Engineer: The target is a type II toxin-antitoxin system HicA family toxin from Betaproteobacteria: MSRSSATFCMDKTINQLIMKMVRMGWTVKRGRHAKLYHPSGRAFVTFSMTPSDHRCLMNIQRDIKRLQARLDAALENMAGEL

The starting antibody Fv, numbered sequentially along each chain, is: VH: DVKLVESGGGLVKLGGSLKLSCAASGFTFSSYVMSWVRQTPEKRLELVAVIVQYGAATYYPDTVKGRFTISRDNAQNTLYLQMSSLKSEDTALYYCARYKGLFDESFAYWGQGTTLTVSS VL: DVVMTQTPLSLPVSLGDQASISCRSSQSLLDYDGSSDLHWYLQKPGQSPKLLIYKASNRFSGVPDRFSGSGSGTDFTLKISRVEAEDLGVYFCSQSNVELSTFGGGTKLEIK

Here is the predicted structure of the unmutated complex.
């Protein structure tokens, strides 16, 4: 049994998004709130395992995109300084 | 502009080994999933290796698993494919490819390819 | 693995004709957001594949509007409203929904 058959989130649509991100190298750590870590390990997005609000998918996607863009910009600035 | 340039192809005997390289530029290399896609003499396209963002995980179809190893050097912006135990079926044009974006897993960027010929 | 079936294998046309290419997948390609993870590529003679259509119906940058994609789930179509000489080559569909991406067998668009 793989972890992909286990549920990260009770909402099927959010769970599909999380599984897609894990396939791309992101990792999930569970606790009081679930955390989806960027592959660099430096930052994460939180998500609810039991969401009650239909807007949660859009918020998670936006947070992932924003996190990725911020980390990419940080890497580009370091490269430009050399 | 995104640029991908493969190199290292050649003629290799059955059972031999060869390592391909792909030089990447024009984007933050470490932040993208990278892939090797091959095109057989019959013109069929096959994904043969995937390496995730930053490089923590790799994926292979069963046809090459255990024989091919994808790797990346994020400091040198270079993708590699180490191939061993080569078979005649591995004869193909090998492309380095990158996804369009974070949520779009289409292959928007391809190199020109490098040819592997496996002879008896 | 998801099997991608393209028809026809070869499509002879005259310049200015309309062309239609079919791609069917063995499994649904619906993504979490209702889009379909089906993509189209053109490989012109002597060139690398180039992305034409992503997520079933979205034209990639620089692709002329005579190219259109349609379909959802398992059945997809690429249409070319007026074939030009630069459109000749092999068309591939692919899926990115299930594990490793897989490609259709290709459709060669060629002059009669």
């Amino acid at each position: 049994m793989s972890r992909s058959s286990a549920t990260f989130c009770m909402d099927k649509t959010i769970n599909q998004l999380i599984m897609k991100m894990v396939r791309m190298g992101w990792t999930v750590k569970r606790g009081r709130h679930a955390k989806l870590y960027h592959p660099s390990g430096r930052a994460f997005v939180t998500f609810s395992m039991t969401p009650s609000d239909h807007r949660c998918l859009m918020n998670i996607q936006r947070d992932i995109k924003r996190l990725q863009a911020r980390l990419d910009a940080a890497l580009e600035n370091m490269a430009g300084e050399l | 502009d995104v640029k991908l340039v493969e190199s290292g192809g050649g003629l290799v005997k059955l059972g031999g080994s060869l390592k391909l390289s792909c030089a990447a530029s024009g984007f933050t290399f470490s932040s993208y999933v990278m892939s090797w896609v091959r095109q057989t003499p019959e013109k069929r396209l096959e994904l043969v290796a995937v390496i995730v963002q930053y490089g923590a995980a790799t994926y292979y179809p069963d046809t090459v698993k255990g024989r091919f190893t994808i790797s990346r050097d994020n400091a040198q912006n270079t993708l590699y494919l180490q191939m061993s135990s080569l078979k005649s079926e591995d004869t193909a044009l090998y492309y380095c490819a990158r996804y369009k974006g974070l949520f779009d897993e289409s292959f928007a960027y391809w190199g020109q390819g490098t040819t592997l010929t496996v002879s008896s | 693995d998801v099997v991608m079936t393209q028809t026809p294998l070869s499509l002879p046309v005259s310049l200015g004709d309309q062309a239609s290419i079919s791609c069917r997948s063995s499994q649904s390609l619906l993504d979490y957001d209702g889009s379909s993870d089906l993509h189209w590529y053109l490989q012109k003679p002597g060139q690398s594949p180039k992305l034409l259509i992503y997520k079933a119906s979205n034209r990639f940058s620089g692709v002329p509007d005579r190219f259109s994609g349609s379909g959802s789930g398992t059945d997809f179509t690429l249409k070319i409203s007026r074939v030009e000489a630069e459109d000749l080559g092999v068309y591939f569909c692919s899926q990115s929904n299930v594990e490793l991406s897989t490609f259709g067998g290709g459709t060669k668009l060629e002059i009669k």

Analyst: Every structure and outcome here is a computed prediction, with no laboratory measurement behind it.

Engineer: Does the mutant with heavy-chain S31H and light-chain Y32L retain less affinity than the starting design, our reference?

Analyst: Yes, less is predicted. Heavy-chain S31 hydrogen-bonds to target D72, while light-chain Y32 lies against target T13, L17, K20 and L57 and hydrogen-bonds to Q61. Leucine may cover that patch poorly, but the mutant cannot be placed reliably.

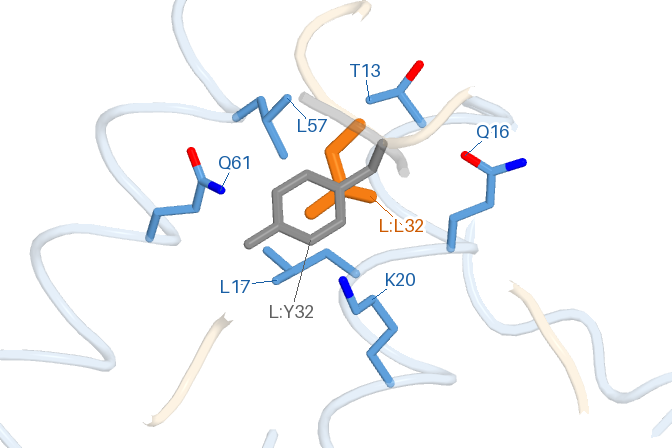
Light-chain Y32L near target L17, K20 and Q61, with the old side chain gray, the new one orange and target residues blue. These views use one predicted model apiece and draw its polar contacts as dashes; the text follows the consensus of the predictions, so the two can differ.

Engineer: Should I prioritize heavy-chain L102V with light-chain Y32I?

Analyst: No, predicted binding falls sharply. Heavy-chain L102 rests against target M21 and Q68. Both replacements shrink a contacting side chain, which could leave gaps, though the new pose is too uncertain to tell.

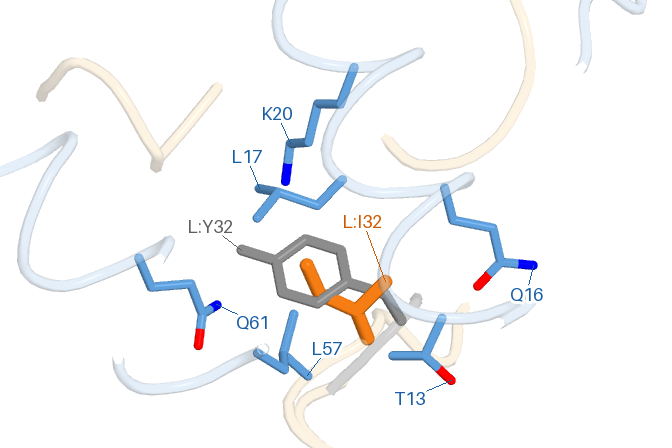
Light-chain Y32I near target T13, L17 and K20.

Engineer: Do heavy-chain S31D and Y54S favour binding or disfavour it?

Analyst: They are predicted to disfavour it. No dependable pose emerges, but aspartate would put negative charge near target D72, and serine would remove the ring lying along target H38, P39 and S40.

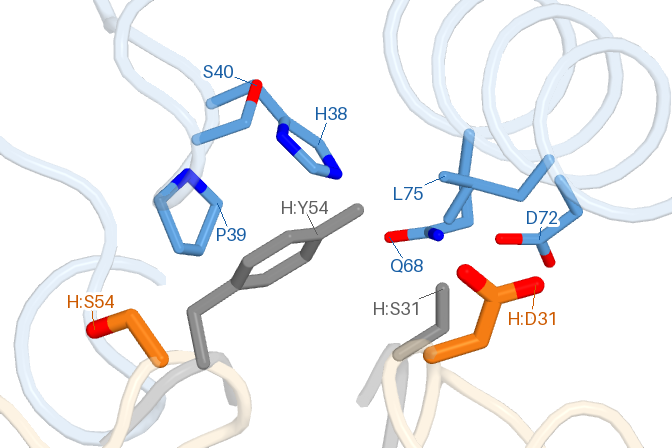
Heavy-chain S31D and Y54S on the reference pose, near target P39, S40 and D72.

Engineer: Are heavy-chain V52P and light-chain Y32L tolerated without loss of affinity?

Analyst: No, a large loss is predicted, and the binder's placement becomes uncertain. Heavy-chain V52 sits against target M24 and G25. Proline might distort its loop, CDR-H2, while light-chain position 32 again loses its ring.

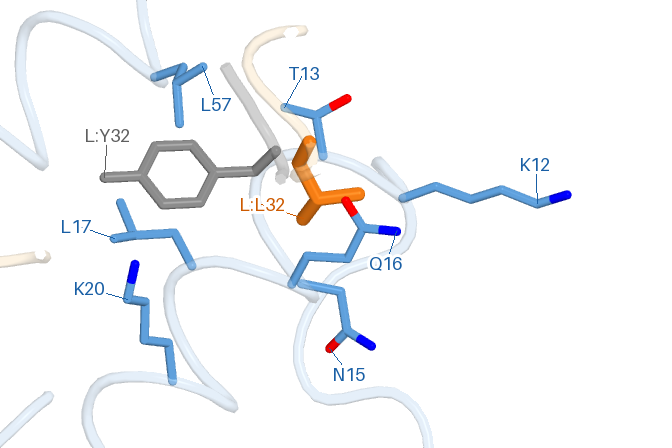
Light-chain Y32L on the reference pose, near target T13, L17 and K20.

Engineer: Judge heavy-chain S31E with Y54N: does binding drop?

Analyst: Yes, in the model it drops. The glutamate reaches target L75 but sits near the like-charged D72, and the asparagine only grazes target P39. The pose shifts, and heavy-chain Q53 loses its hydrogen bond to target W26. Repulsion and the missing ring may both contribute.

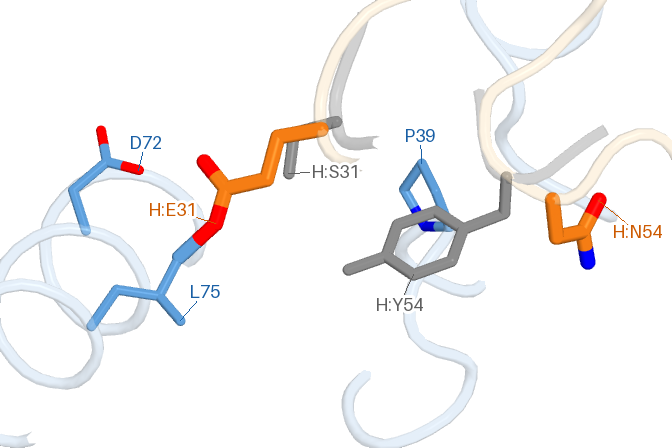
Heavy-chain S31E and Y54N near target P39, D72 and L75, with the old binder laid onto the new pose.

Engineer: Is heavy-chain Y54F with light-chain S96T harmful or helpful?

Analyst: Neither, by prediction. Phenylalanine keeps the contacts with target H38, P39 and S40, suggesting the hydroxyl is dispensable. Light-chain S96 only brushes target R23, so little is lost when threonine makes no lasting contact.

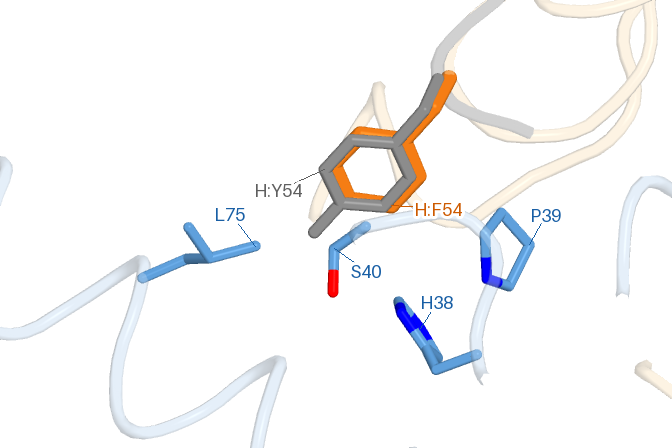
Heavy-chain Y54F near target H38, P39 and S40.

Engineer: Does the heavy-chain V52I and Y59L mutant retain less affinity than the reference?

Analyst: Yes, it is expected to retain less. Isoleucine still meets target M24 and G25, while leucine gives up the tyrosine's faint contact with target V22 and R23. These small changes do not clearly explain the decline.

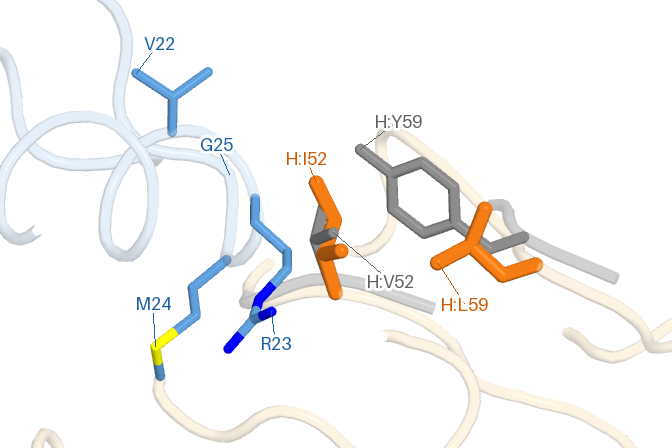
Heavy-chain V52I and Y59L near target V22, R23, M24 and G25.

Engineer: Should I prioritize heavy-chain L102T with light-chain E99I?

Analyst: Yes, predicted binding rises, and this mutant becomes the reference. Threonine keeps target M21 but lets go of Q68. Isoleucine leans on target R23, where glutamate had no stable contact, and light-chain Y32 picks up target Q16. Nonpolar contact along the arginine's long side chain may help, though neither replacement is tested alone.

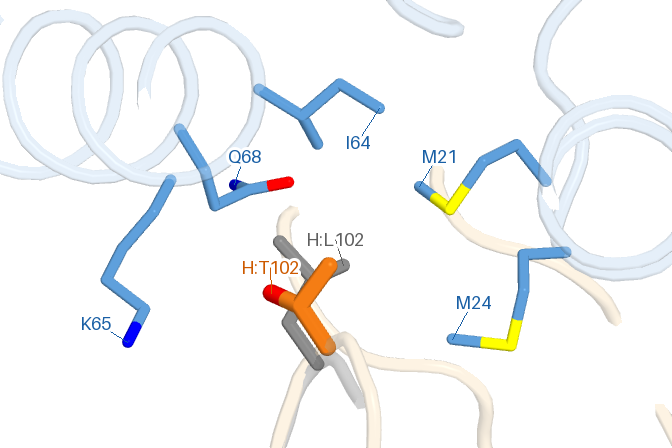
Heavy-chain L102T near target M21 and Q68.

Engineer: Do heavy-chain V33I and light-chain D31Y favour binding?

Analyst: They strongly disfavour it in the prediction, leaving no trustworthy pose. Tyrosine cannot preserve the salt bridge from light-chain D31 to target K20, and isoleucine might crowd target M24, which the valine touches.

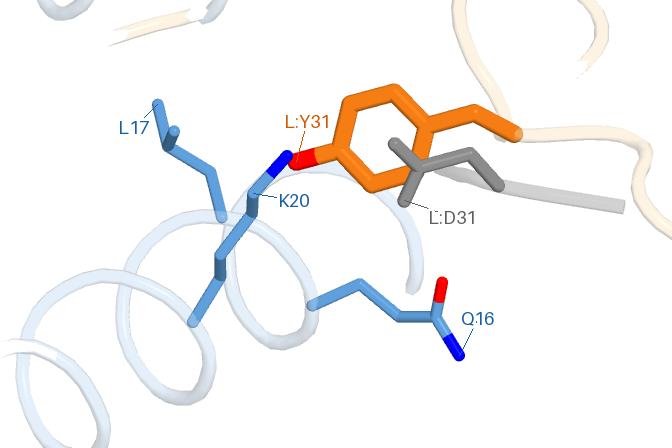
Light-chain D31Y near target Q16, L17 and K20.

Engineer: Are heavy-chain V52T and light-chain Y32F tolerated?

Analyst: Yes, with predicted affinity about unchanged. Threonine, shaped like valine, keeps target M24 and G25. Phenylalanine loses target Q16 and the hydrogen bond to Q61 but covers the rest of the patch, so the ring seems to matter more than the hydroxyl. The reference stays.

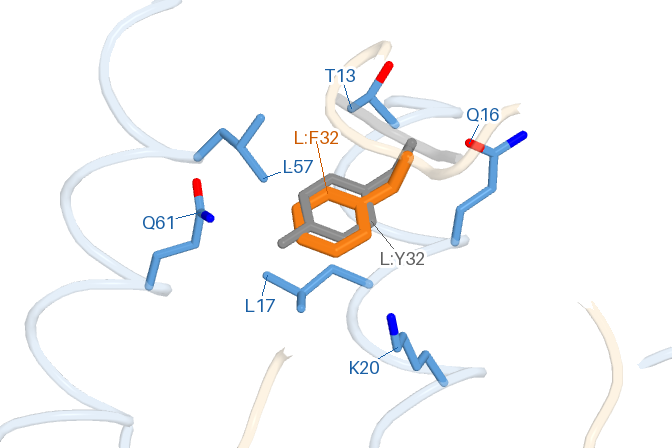
Light-chain Y32F near target L17, K20 and Q61.

Engineer: Judge heavy-chain V52N with light-chain S96A: does binding drop?

Analyst: Yes, computed binding drops steeply, and the pose is unresolved. Light-chain S96 now hydrogen-bonds to target R23 through its backbone, which alanine could in principle also do. Asparagine may fit poorly against target M24 and G25, but the cause is uncertain.

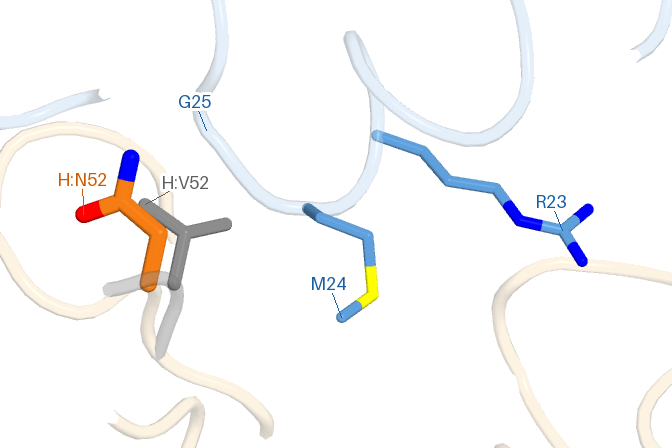
Heavy-chain V52N on the reference pose, near target R23, M24 and G25.

Engineer: Is heavy-chain S31K with Y54F harmful or helpful?

Analyst: Very helpful, by prediction, making this the new reference. Serine's hydrogen bonds to target Q68 and D72 give way to a lysine that lies along D72 and L75 and forms a salt bridge with E76. Phenylalanine trades target H38 for L75. The pose shifts, and light-chain D31 and D37 gain salt bridges to target R23. Since Y54F appeared in a neutral pair earlier, lysine complementing the acidic helix is the likelier cause, though unproven.

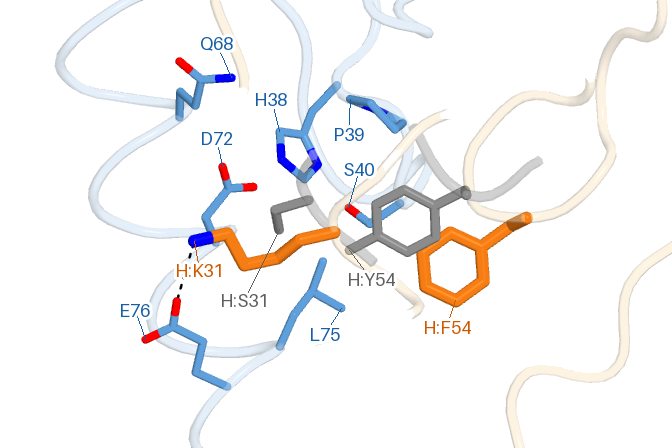
Heavy-chain S31K and Y54F near target P39, D72, L75 and E76.

Engineer: Does the mutant with heavy-chain Y99W and light-chain Y32R retain less affinity?

Analyst: Yes, far less is predicted, with no reliable placement. Heavy-chain Y99 touches target M24, where tryptophan may be too bulky. Arginine would replace the light-chain ring with a positive charge near target K20.

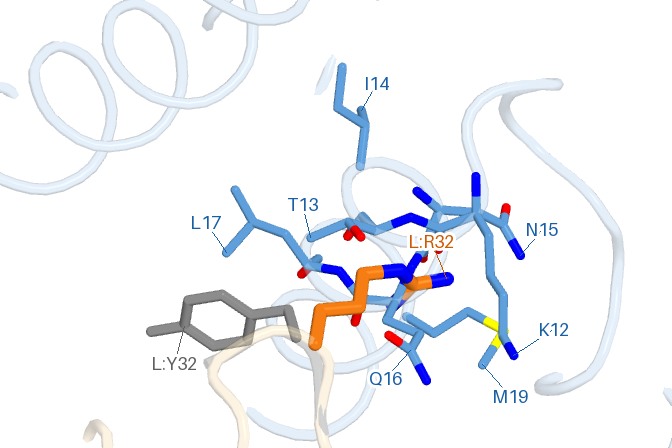
Light-chain Y32R on the reference pose, near target T13, Q16 and L17.

Engineer: Should I prioritize heavy-chain F54L with light-chain Y32S?

Analyst: No, expected binding falls a long way. Leucine reaches target M78 but loses P39, and serine keeps target Q16 and L17 but loses T13 and K20. Heavy-chain F103 also leaves target I64 and K65. Removing both rings probably loosens the fit.

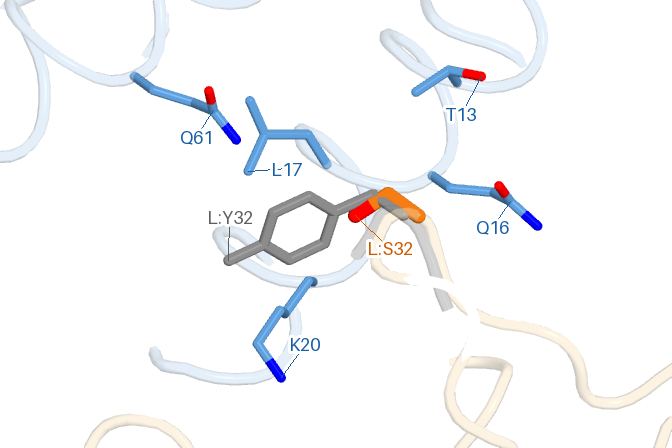
Light-chain Y32S near target T13, Q16, L17 and K20.

Engineer: Do heavy-chain S30M and light-chain V98I favour binding?

Analyst: The prediction is that they disfavour it. Both positions remain peripheral, the methionine skimming target L75 and A79 and the isoleucine target R23. Elsewhere, salt bridges vanish between heavy-chain E105 and target K20, and between light-chain D31 and D37 and target R23. That may be the cost, but the local contacts do not explain it.

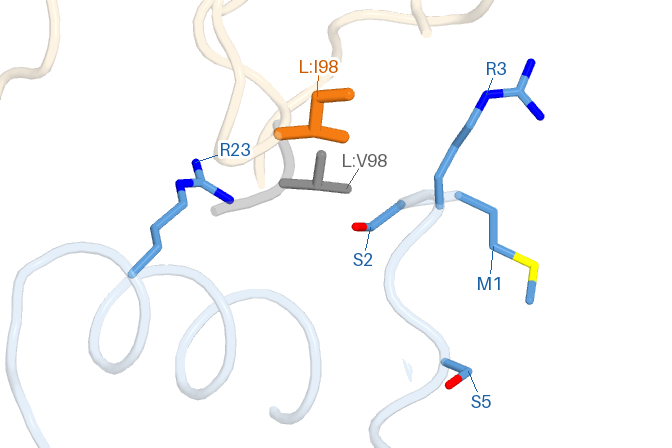
Light-chain V98I near target M1, S2 and R23.

Engineer: Are heavy-chain F54Y and F103V tolerated?

Analyst: No, much predicted affinity is lost. Heavy-chain F103 spans target M21, I64, K65 and Q68, with a backbone hydrogen bond to K20, whereas valine keeps only M21. Tyrosine loses target L75, and salt bridges to target K20 and R23 break. The smaller CDR-H3 side chain seems the likelier cause, although it is not isolated.

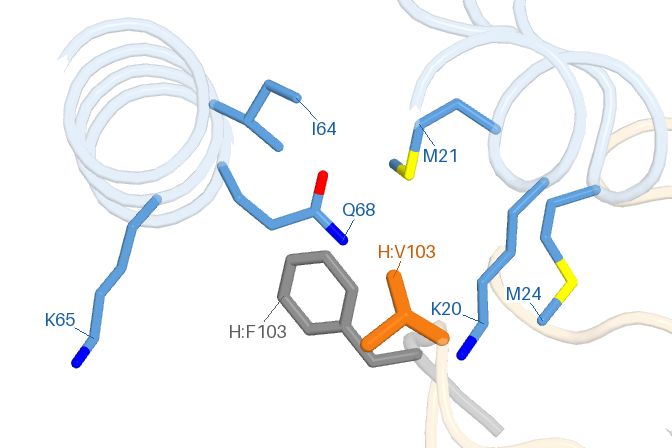
Heavy-chain F103V near target M21, I64, K65 and Q68.

Engineer: Judge heavy-chain K31S with light-chain I99E: does binding drop?

Analyst: Yes, modelled binding drops. Serine gives up the salt bridge to target E76 and scarcely reaches L75. Glutamate leaves target R23 and hydrogen-bonds to target S2 instead. This supports keeping the lysine and isoleucine, without separating their contributions.

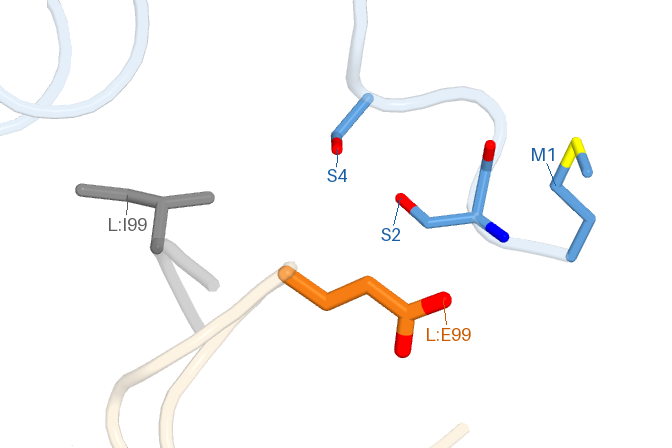
Light-chain I99E near target M1, S2 and S4, with the old binder laid onto the new pose.

Engineer: Which design is best overall?

Analyst: The one carrying heavy-chain S31K, Y54F and L102T with light-chain E99I. It is predicted to bind far better than the start, with a confidently modelled interface: VH: DVKLVESGGGLVKLGGSLKLSCAASGFTFSKYVMSWVRQTPEKRLELVAVIVQFGAATYYPDTVKGRFTISRDNAQNTLYLQMSSLKSEDTALYYCARYKGTFDESFAYWGQGTTLTVSS VL: DVVMTQTPLSLPVSLGDQASISCRSSQSLLDYDGSSDLHWYLQKPGQSPKLLIYKASNRFSGVPDRFSGSGSGTDFTLKISRVEAEDLGVYFCSQSNVILSTFGGGTKLEIK

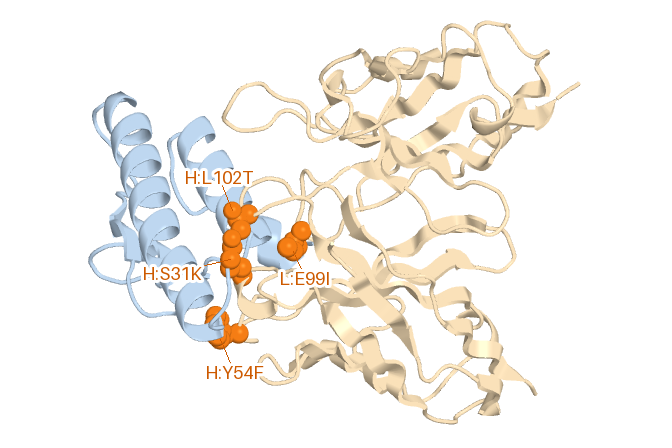
The final complex, with the target pale blue, the binder pale orange and side chains that differ from the start as orange spheres.

Engineer: What does this target want from a binder?

Analyst: The predictions favour aromatic rings at light-chain 32 against target T13 to K20, heavy-chain 54 against target P39 and S40, and heavy-chain 103 against target M21, I64, K65 and Q68. They also favour complementary charges: lysine at heavy-chain 31 for target E76, and acidic heavy-chain E105 and light-chain D31 and D37 for target K20 and R23.

Around target M24 and G25, they favour keeping heavy-chain V33, Q53 and Y99, with valine or threonine at heavy-chain 52. Isoleucine at light-chain 99, against target R23, is favoured alongside threonine at heavy-chain 102.

They argue against acids facing target D72, replacing those rings with non-aromatic side chains, and disturbing the salt bridges. Because every replacement comes paired with another, each single-position preference remains an inference.